Side-chain replacements in an antibody Fv against Flowering-promoting factor 1-like protein 2

An aspartate, set among the valines and tyrosines of a helical stretch, marked the binding site on Flowering-promoting factor 1-like protein 2 from malvids. Neighboring loops added a mostly polar surface. The binder was an antibody Fv, with its VH and VL chains each numbered sequentially. All structures and binding outcomes described here were predicted by computation, and none came from an assay.

Target sequence, possibly one domain of the protein: MSTRRSKVLVYLPTNQVISSYSVLEQILKGLGWERYSGVPDLLQYHKHSSNDLISLPRDFSRFNSVYMYDIVVKNPNVFHVRDM

Starting design: VH: QVQLKQSGPGLVQPGGSLSITCTVSGFELKYYSVHWVRQSPGKGLEWLGVIWFKGNTSYNTPFTSRLSINKDNSKSQVFFKMNSLQSNDTAIYYCARLDDGLRDVIAYWGQGTLVTVSA VL: DIQMTQSPVILSVSPGERVSFSCRASQSINYRLHWYQQRTNGSPRLLIKYALFLASGIPSRFSGSGSGTDFTLSINSVESEDIADYYCQQRSGNIFTFGAGTKLELK

Predicted structure:
Amino acid sequence: MSTRRSKVLVYLPTNQVISSYSVLEQILKGLGWERYSGVPDLLQYHKHSSNDLISLPRDFSRFNSVYMYDIVVKNPNVFHVRDM
Amino acid sequence: QVQLKQSGPGLVQPGGSLSITCTVSGFELKYYSVHWVRQSPGKGLEWLGVIWFKGNTSYNTPFTSRLSINKDNSKSQVFFKMNSLQSNDTAIYYCARLDDGLRDVIAYWGQGTLVTVSA
Amino acid sequence: DIQMTQSPVILSVSPGERVSFSCRASQSINYRLHWYQQRTNGSPRLLIKYALFLASGIPSRFSGSGSGTDFTLSINSVESEDIADYYCQQRSGNIFTFGAGTKLELK
């Protein structure tokens, strides 16, 4: 049984679909987010100017719309969640 | 494993002050914000404010003049103080932490502290 | 300011029945609607996040649906341990807003 995500995260400035954590990290770093070595089981980022901490499951296959929507709210007007 | 434990109940006279200590375990206050919510018969569940992981605070507008939240990261303690209590401040007060990586979602709640304001 | 309206105020059901709880937002909140359970003398407990996703440790008899302004929490076969108050919640800016709750009781 294939695991199919019904949603994707899009980076609005370039219309780029986030297809991997490598892609996402490059974009987040450009937005001022830095890797954060907090909880070992999570992939985490922090930003000096923000009260937020981005925390993601380490396995991209578990990156579902819950996390995508959370990234949208932490980066206003930068990302969008849409149907595949 | 994540726990928030609150100091015990309070009886406050009108005009008095409320102090609650929230002691956390299973996570570090250096990296996680702590929110405060109360529950009263008149207003139900009501968000009061937050101490952000960086140490700054944000308060709900009605409480800005009388609410003060502080913390000690090394002791894993958050200190909630509210002044000028009146009868409609009678409520159960909770400290709470969000779900990992989710801004909207409160996943962990303290046991609550019943505060009664009576003449 | 977004208001959250829950209905009905009280649901009375027999064990094993399906029950549904309604929550309506005064403006679209997309999927940003979360559900909590509170048993007598207990703290709120997260049930459903982002309208659809069960929180860790929540039994599969609970489910959520909806988007925009209209949201539903369902229990497909009510058990005695489900006797509680149920709240919906959203966040706008820094402000968390909760519905007034729906009480579930057994007949």

In the starting model, VH CDR-H2 met the target loop from Lys47 to Asn51, while CDR-H3 and the VL loops lay against the helical surface around target Asp70. Each candidate was made from, and compared with, the working design, meaning the best design up to that point.

Candidate 1. The variant with glutamate in place of VL Arg32, in CDR-L1, showed poorer predicted binding. The arginine had packed against target Val73, but the candidate could not be placed on the target with confidence. The replacement reversed the charge near a helix bearing target Asp70, so repulsion was one possible cause. The starting design remained the working design.

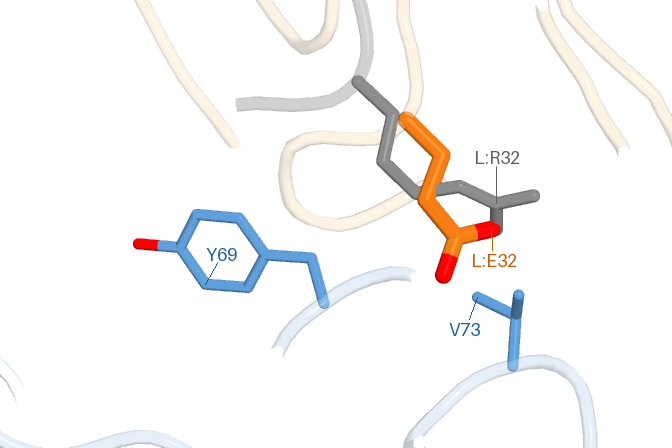
Glutamate in place of VL Arg32 near target Tyr69 and Val73, with the old side chain gray, the new one orange and target residues blue. Throughout, dashed lines are the polar contacts of just the one model drawn; the discussion ignores those that don't recur across predictions.

Candidate 2. In this model, phenylalanine in place of VH Tyr31, in CDR-H1, appeared to leave the binder no better or worse at binding the target. The tyrosine had rested on target Tyr36, and the phenylalanine kept that contact while also reaching Ser37 and Gly38. The two side chains differ only by a hydroxyl group, which seemed to contribute little here. Tyrosine was retained.

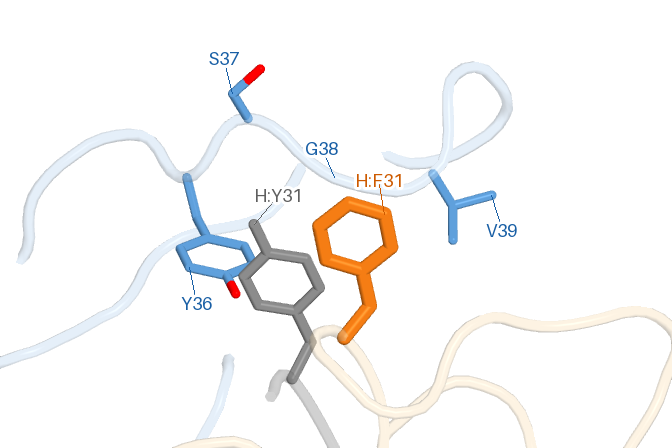
Phenylalanine in place of VH Tyr31, with target Tyr36, Ser37, Gly38 and Val39.

Candidate 3. With lysine in place of VL Tyr50, in CDR-L2, the predicted affinity declined. The tyrosine ring had lain against target Val66 and Tyr69, and without it no reliable pose emerged. A flexible, charged chain was probably a poor substitute for a flat ring on this nonpolar part of the helix. The replacement was dropped.

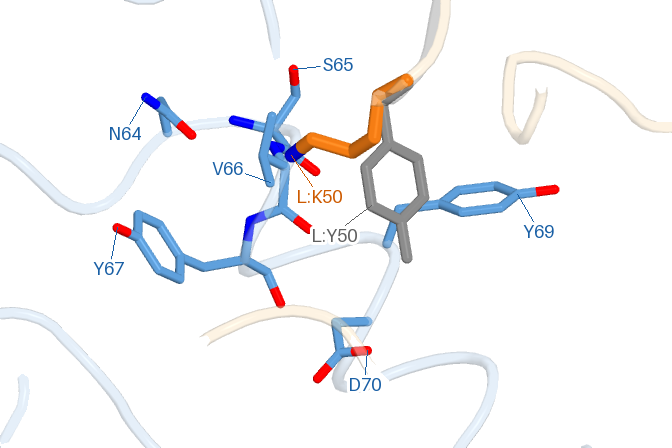
Lysine in place of VL Tyr50, laid onto the earlier design's pose beside target Val66, Tyr69 and Asp70.

Candidate 4. The variant with glutamate in place of VH Asp100, in CDR-H3, showed poorer computed binding. The aspartate had only grazed target Leu42 and Ser55, yet adding one methylene group, with no change of charge, left the position of the binder uncertain. Such faint contacts did not explain the result. Aspartate stayed.

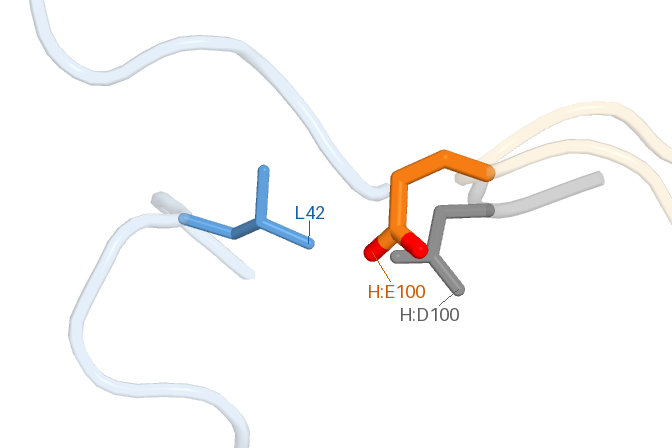
Glutamate in place of VH Asp100, near target Leu42.

Candidate 5. In this model, valine in place of VH Leu102, in CDR-H3, appeared to make the binder worse at binding the target. The leucine had packed against target Val66 and Asp70, whereas the valine variant yielded no dependable complex. Valine is also hydrophobic, but it is shorter and branches closer to the backbone, so it may have lacked the reach to meet the helix. The working design kept leucine.

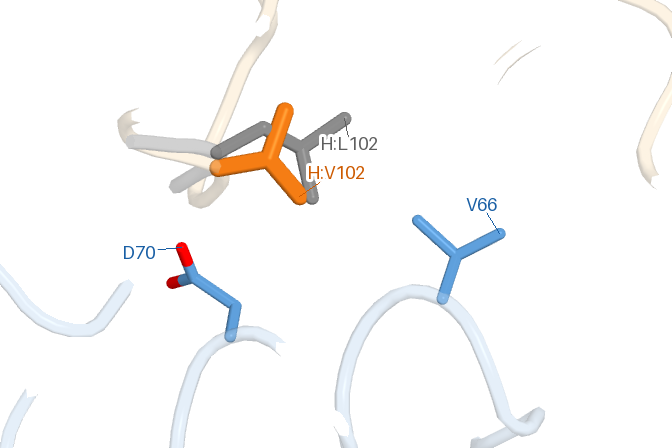
Valine in place of VH Leu102, with target Val66 and Asp70.

Candidate 6. With aspartate in place of VH Asn56, leucine in place of VL Tyr50 and isoleucine in place of VL Phe53, the modelled affinity declined. In CDR-H2, Asn56 had formed a hydrogen bond to target Asn51. In CDR-L2, both rings had packed on target Val66, and Tyr50 on Tyr69 as well. The candidate had no trustworthy pose from which to read new contacts. It exchanged an amide for a charge and gave up two aromatic rings, and the decline could not be assigned to any one replacement. None was kept.

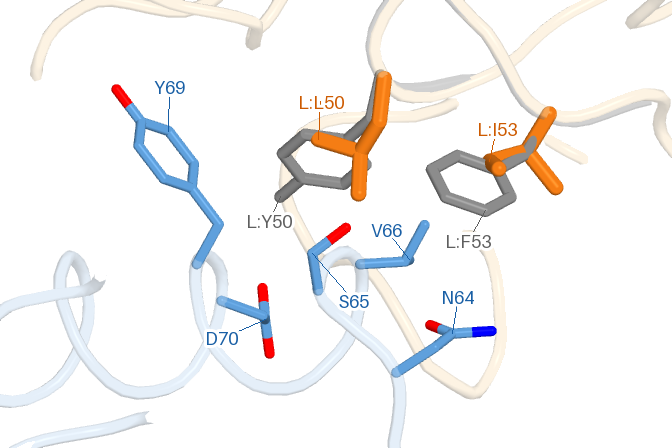
Leucine in place of VL Tyr50 and isoleucine in place of VL Phe53, laid onto the earlier design's pose beside target Ser65, Val66, Tyr69 and Asp70.

Candidate 7. The variant with glycine in place of VH Leu102 showed poorer predicted binding. Glycine removed the side chain that had met target Val66 and Asp70, and the binding arrangement again became uncertain. Together with the valine result, this suggested that the position needed a side chain of about leucine's length, although glycine may also have loosened the loop. Leucine was retained.

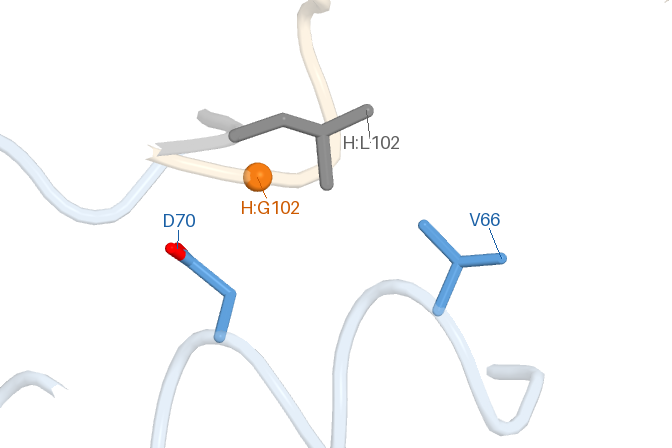
Glycine in place of VH Leu102, with target Val66 and Asp70.

Candidate 8. In this model, phenylalanine in place of VH Lys54, in CDR-H2, appeared to weaken binding to the target. The lysine had hydrogen-bonded to the backbone of target Lys47, His48 and Ser50, and the variant could not be positioned reliably. An amino group on a long chain suits a loop with exposed carbonyl oxygens. A phenyl ring cannot make those bonds, which probably accounted for the loss. Lysine stayed.

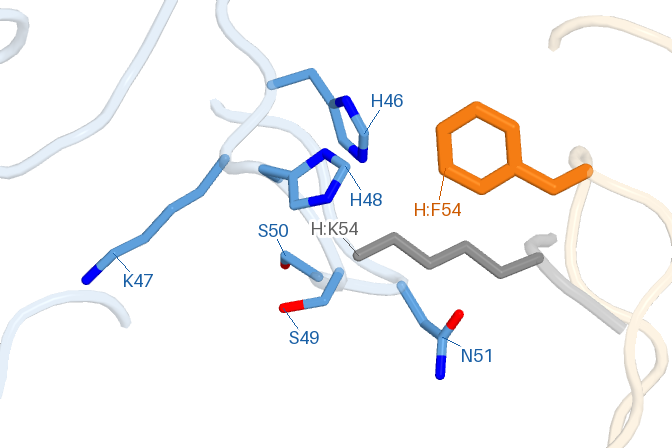
Phenylalanine in place of VH Lys54, beside the target loop from His46 to Asn51.

Candidate 9. With threonine in place of VL Tyr31, in CDR-L1, the predicted affinity held steady. The tyrosine had only brushed target Lys7 and Tyr69, and the threonine kept a faint contact with Tyr69. Elsewhere, VH Tyr32 came to rest on target Val39. The VL position seemed peripheral enough to accept a much smaller side chain, and the working design was left as it was.

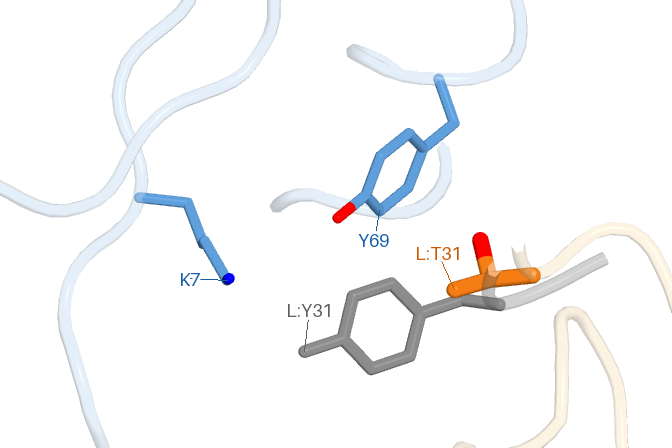
Threonine in place of VL Tyr31, with target Lys7 and Tyr69.

Candidate 10. The variant with serine in place of VL Arg32 showed better predicted binding. The serine made only slight contact with target Val73, on which the arginine had packed, but other contacts shifted. VL Tyr50 gained a hydrogen bond to target Asp70, VH Tyr32 packed on target Val39, and VH Arg103 packed on target Asp52. Meanwhile, VH Tyr31 left target Tyr36, and VH Lys54 lost its bonds to the backbone of target Lys47 and His48. A small, neutral residue may have let the binder settle more favorably without introducing the negative charge that glutamate had carried. This candidate became the working design.

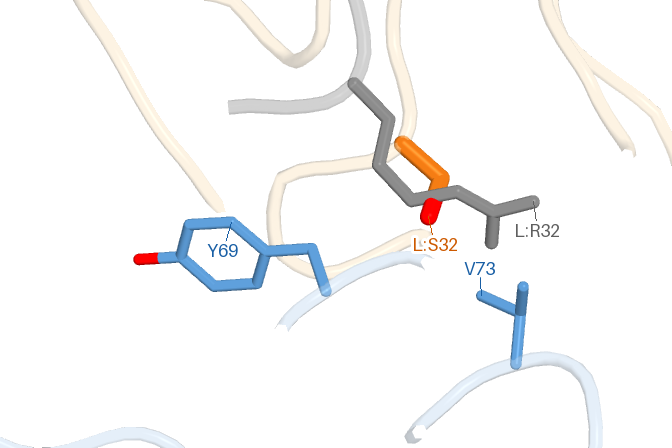
Serine in place of VL Arg32, with target Tyr69 and Val73.

Candidate 11. In this model, tyrosine in place of VH Trp52, in CDR-H2, appeared to leave the binder worse at binding the target. Both rings packed on target Asn51, so the visible differences lay elsewhere. VH Lys30 and Tyr31 gained contacts with target Tyr36, and VH Arg103 formed a salt bridge with target Asp52. However, Arg103 lost its hydrogen bond to the backbone of target Val73, and VL Tyr50 lost both its bond to target Asp70 and its packing there. The larger indole may have held the binder in a position that better served the helix. Tryptophan was retained.

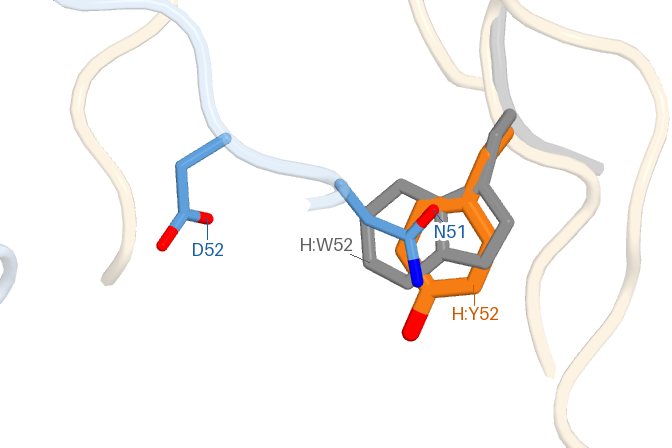
Tyrosine in place of VH Trp52, with target Asn51 and Asp52.

Candidate 12. With tyrosine in place of VH Gly101, in CDR-H3, the predicted affinity improved greatly. The glycine had offered only a backbone hydrogen bond to target Lys74. The tyrosine instead packed against target Leu42, Ser55, Leu56, Pro57 and Tyr67 and formed a hydrogen bond to Arg62. It appeared to fill a largely hydrophobic pocket between strand and helix, with its hydroxyl suited to the polar edge.

The neighboring contacts rearranged. VH Arg103 moved onto target Leu53, giving up its packing on Asp52 and its hydrogen bonds with Asp70 and Val73. VH Lys54 regained the backbone of target Lys47, while VH Asp104 came close to the like charge of target Asp70. The filled pocket seemed to outweigh these costs, and the candidate became the working design.

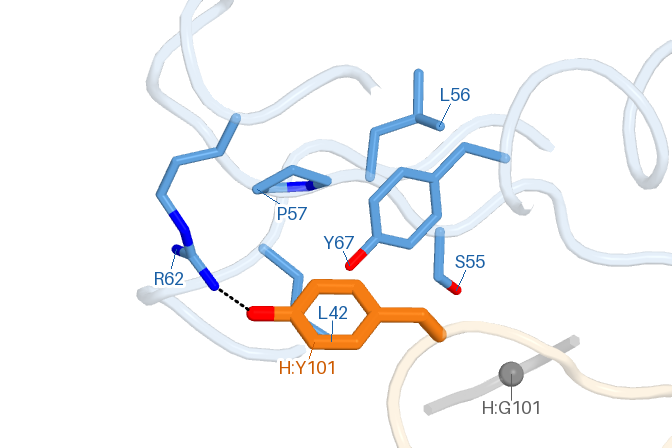
Tyrosine in place of VH Gly101, among target Leu42, Ser55, Leu56, Pro57, Arg62 and Tyr67.

Candidate 13. The variant with serine in place of VH Tyr101 showed poorer modelled binding. Serine still touched target Ser55 and Tyr67, but it lost Leu42, Leu56, Pro57 and the hydrogen bond to Arg62. A hydroxyl alone was apparently insufficient without the ring to fill the space and carry it outward. Tyrosine stayed.

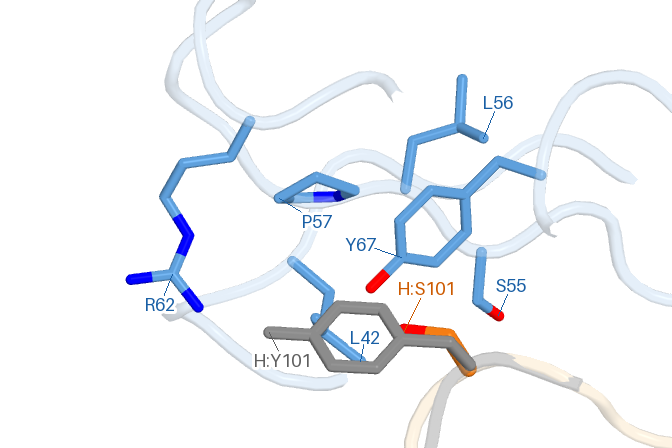
Serine in place of VH Tyr101, among target Leu42, Ser55, Leu56, Pro57, Arg62 and Tyr67.

Candidate 14. In this model, leucine in place of VH Tyr101, glycine in place of VH Arg103 and proline in place of VH Val105 together appeared to leave the binder far worse at binding the target. Of the tyrosine's partners, leucine kept only target Leu42 and Tyr67. Glycine lost the packing on target Leu53 and merely skimmed Asp70 and Lys74. Neither valine nor proline at position 105 made lasting contact with the target. A partly empty pocket and an altered CDR-H3 backbone were both plausible causes, and their effects could not be separated. All three replacements were discarded.

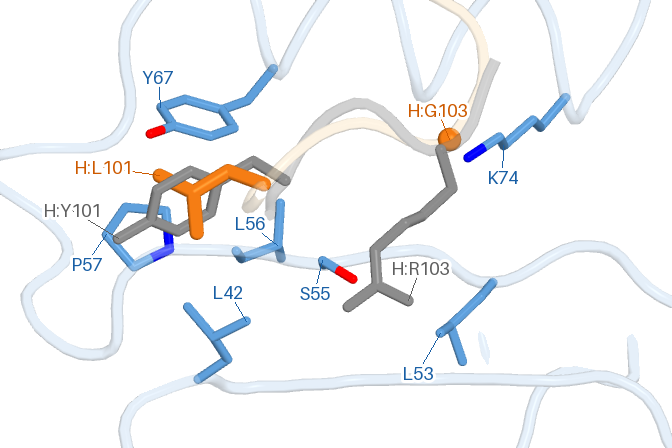
Leucine in place of VH Tyr101 and glycine in place of VH Arg103, with target Leu42, Leu53, Tyr67 and Lys74.

Candidate 15. With asparagine in place of VH Arg103, the computed affinity held steady. The asparagine preserved the packing on target Leu53 and added hydrogen bonds to target Lys74 and the backbone of Asn51, while VH Leu102 lost contact with target Val66. The gains and losses may have balanced, and a positive charge did not seem necessary here. The working design kept arginine.

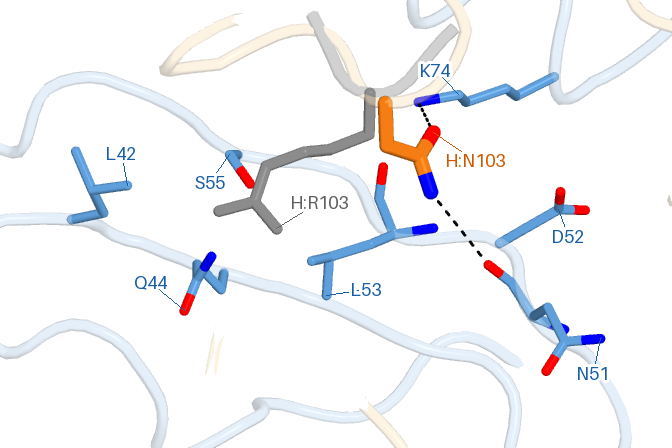
Asparagine in place of VH Arg103, with target Asn51, Leu53 and Lys74.

Candidate 16. The variant with threonine in place of VH Leu98, asparagine in place of VH Arg103 and aspartate in place of VL Ser92 showed better predicted binding. Asn103 again packed on target Leu53 and bonded to the backbone of Asn51. Neither position 98 in CDR-H3 nor position 92 in CDR-L3 made persistent contact with the target, before or after. Elsewhere, VH Lys54 packed on target His46 and VH Tyr101 gained a backbone hydrogen bond to target Ser55, although VH Leu102 left target Val66 and VH Asp104 approached the like charge of target Asp52. Since asparagine alone had made no clear difference, the gain probably involved one or both of the other replacements, perhaps through loop shape. All three entered the working design.

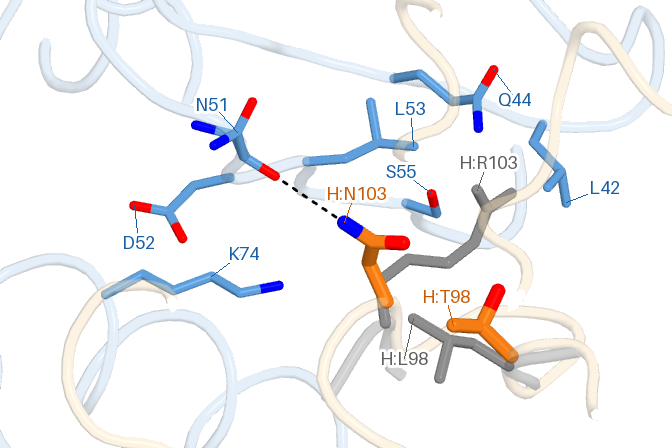
Asparagine in place of VH Arg103 and threonine in place of VH Leu98, with target Leu42, Asn51, Leu53 and Ser55.

Candidate 16 was the best design overall, with a confidently modelled interface and far better predicted binding than the start. It carried Thr98, Tyr101 and Asn103 in VH, and Ser32 and Asp92 in VL.

Final design: VH: QVQLKQSGPGLVQPGGSLSITCTVSGFELKYYSVHWVRQSPGKGLEWLGVIWFKGNTSYNTPFTSRLSINKDNSKSQVFFKMNSLQSNDTAIYYCARTDDYLNDVIAYWGQGTLVTVSA VL: DIQMTQSPVILSVSPGERVSFSCRASQSINYSLHWYQQRTNGSPRLLIKYALFLASGIPSRFSGSGSGTDFTLSINSVESEDIADYYCQQRDGNIFTFGAGTKLELK

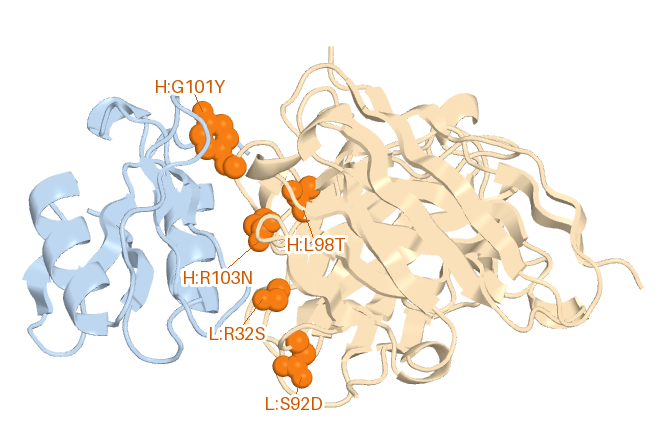
The whole final complex, with the target pale blue, the binder pale orange and the side chains that differ from the start shown as orange spheres.

Above all, the predictions favored a tyrosine at VH 101, able to fill the pocket around target Leu42, Leu56, Pro57 and Tyr67 and to bond with Arg62. Against the target's helical surface, they favored leucine at VH 102, tyrosine at VL 50 and a small, neutral residue at VL 32. Against the loop from target His46 to Asn51, they favored tryptophan at VH 52 and a long hydrogen-bond donor, lysine, at VH 54. Arginine and asparagine both served at VH 103, beside target Leu53, and position 31 of each chain tolerated the replacement tried. The changes to avoid, on these predictions, were smaller side chains at VH 52, 101 and 102, glutamate at VH 100 or VL 32, lysine at VL 50, and a nonpolar ring at VH 54.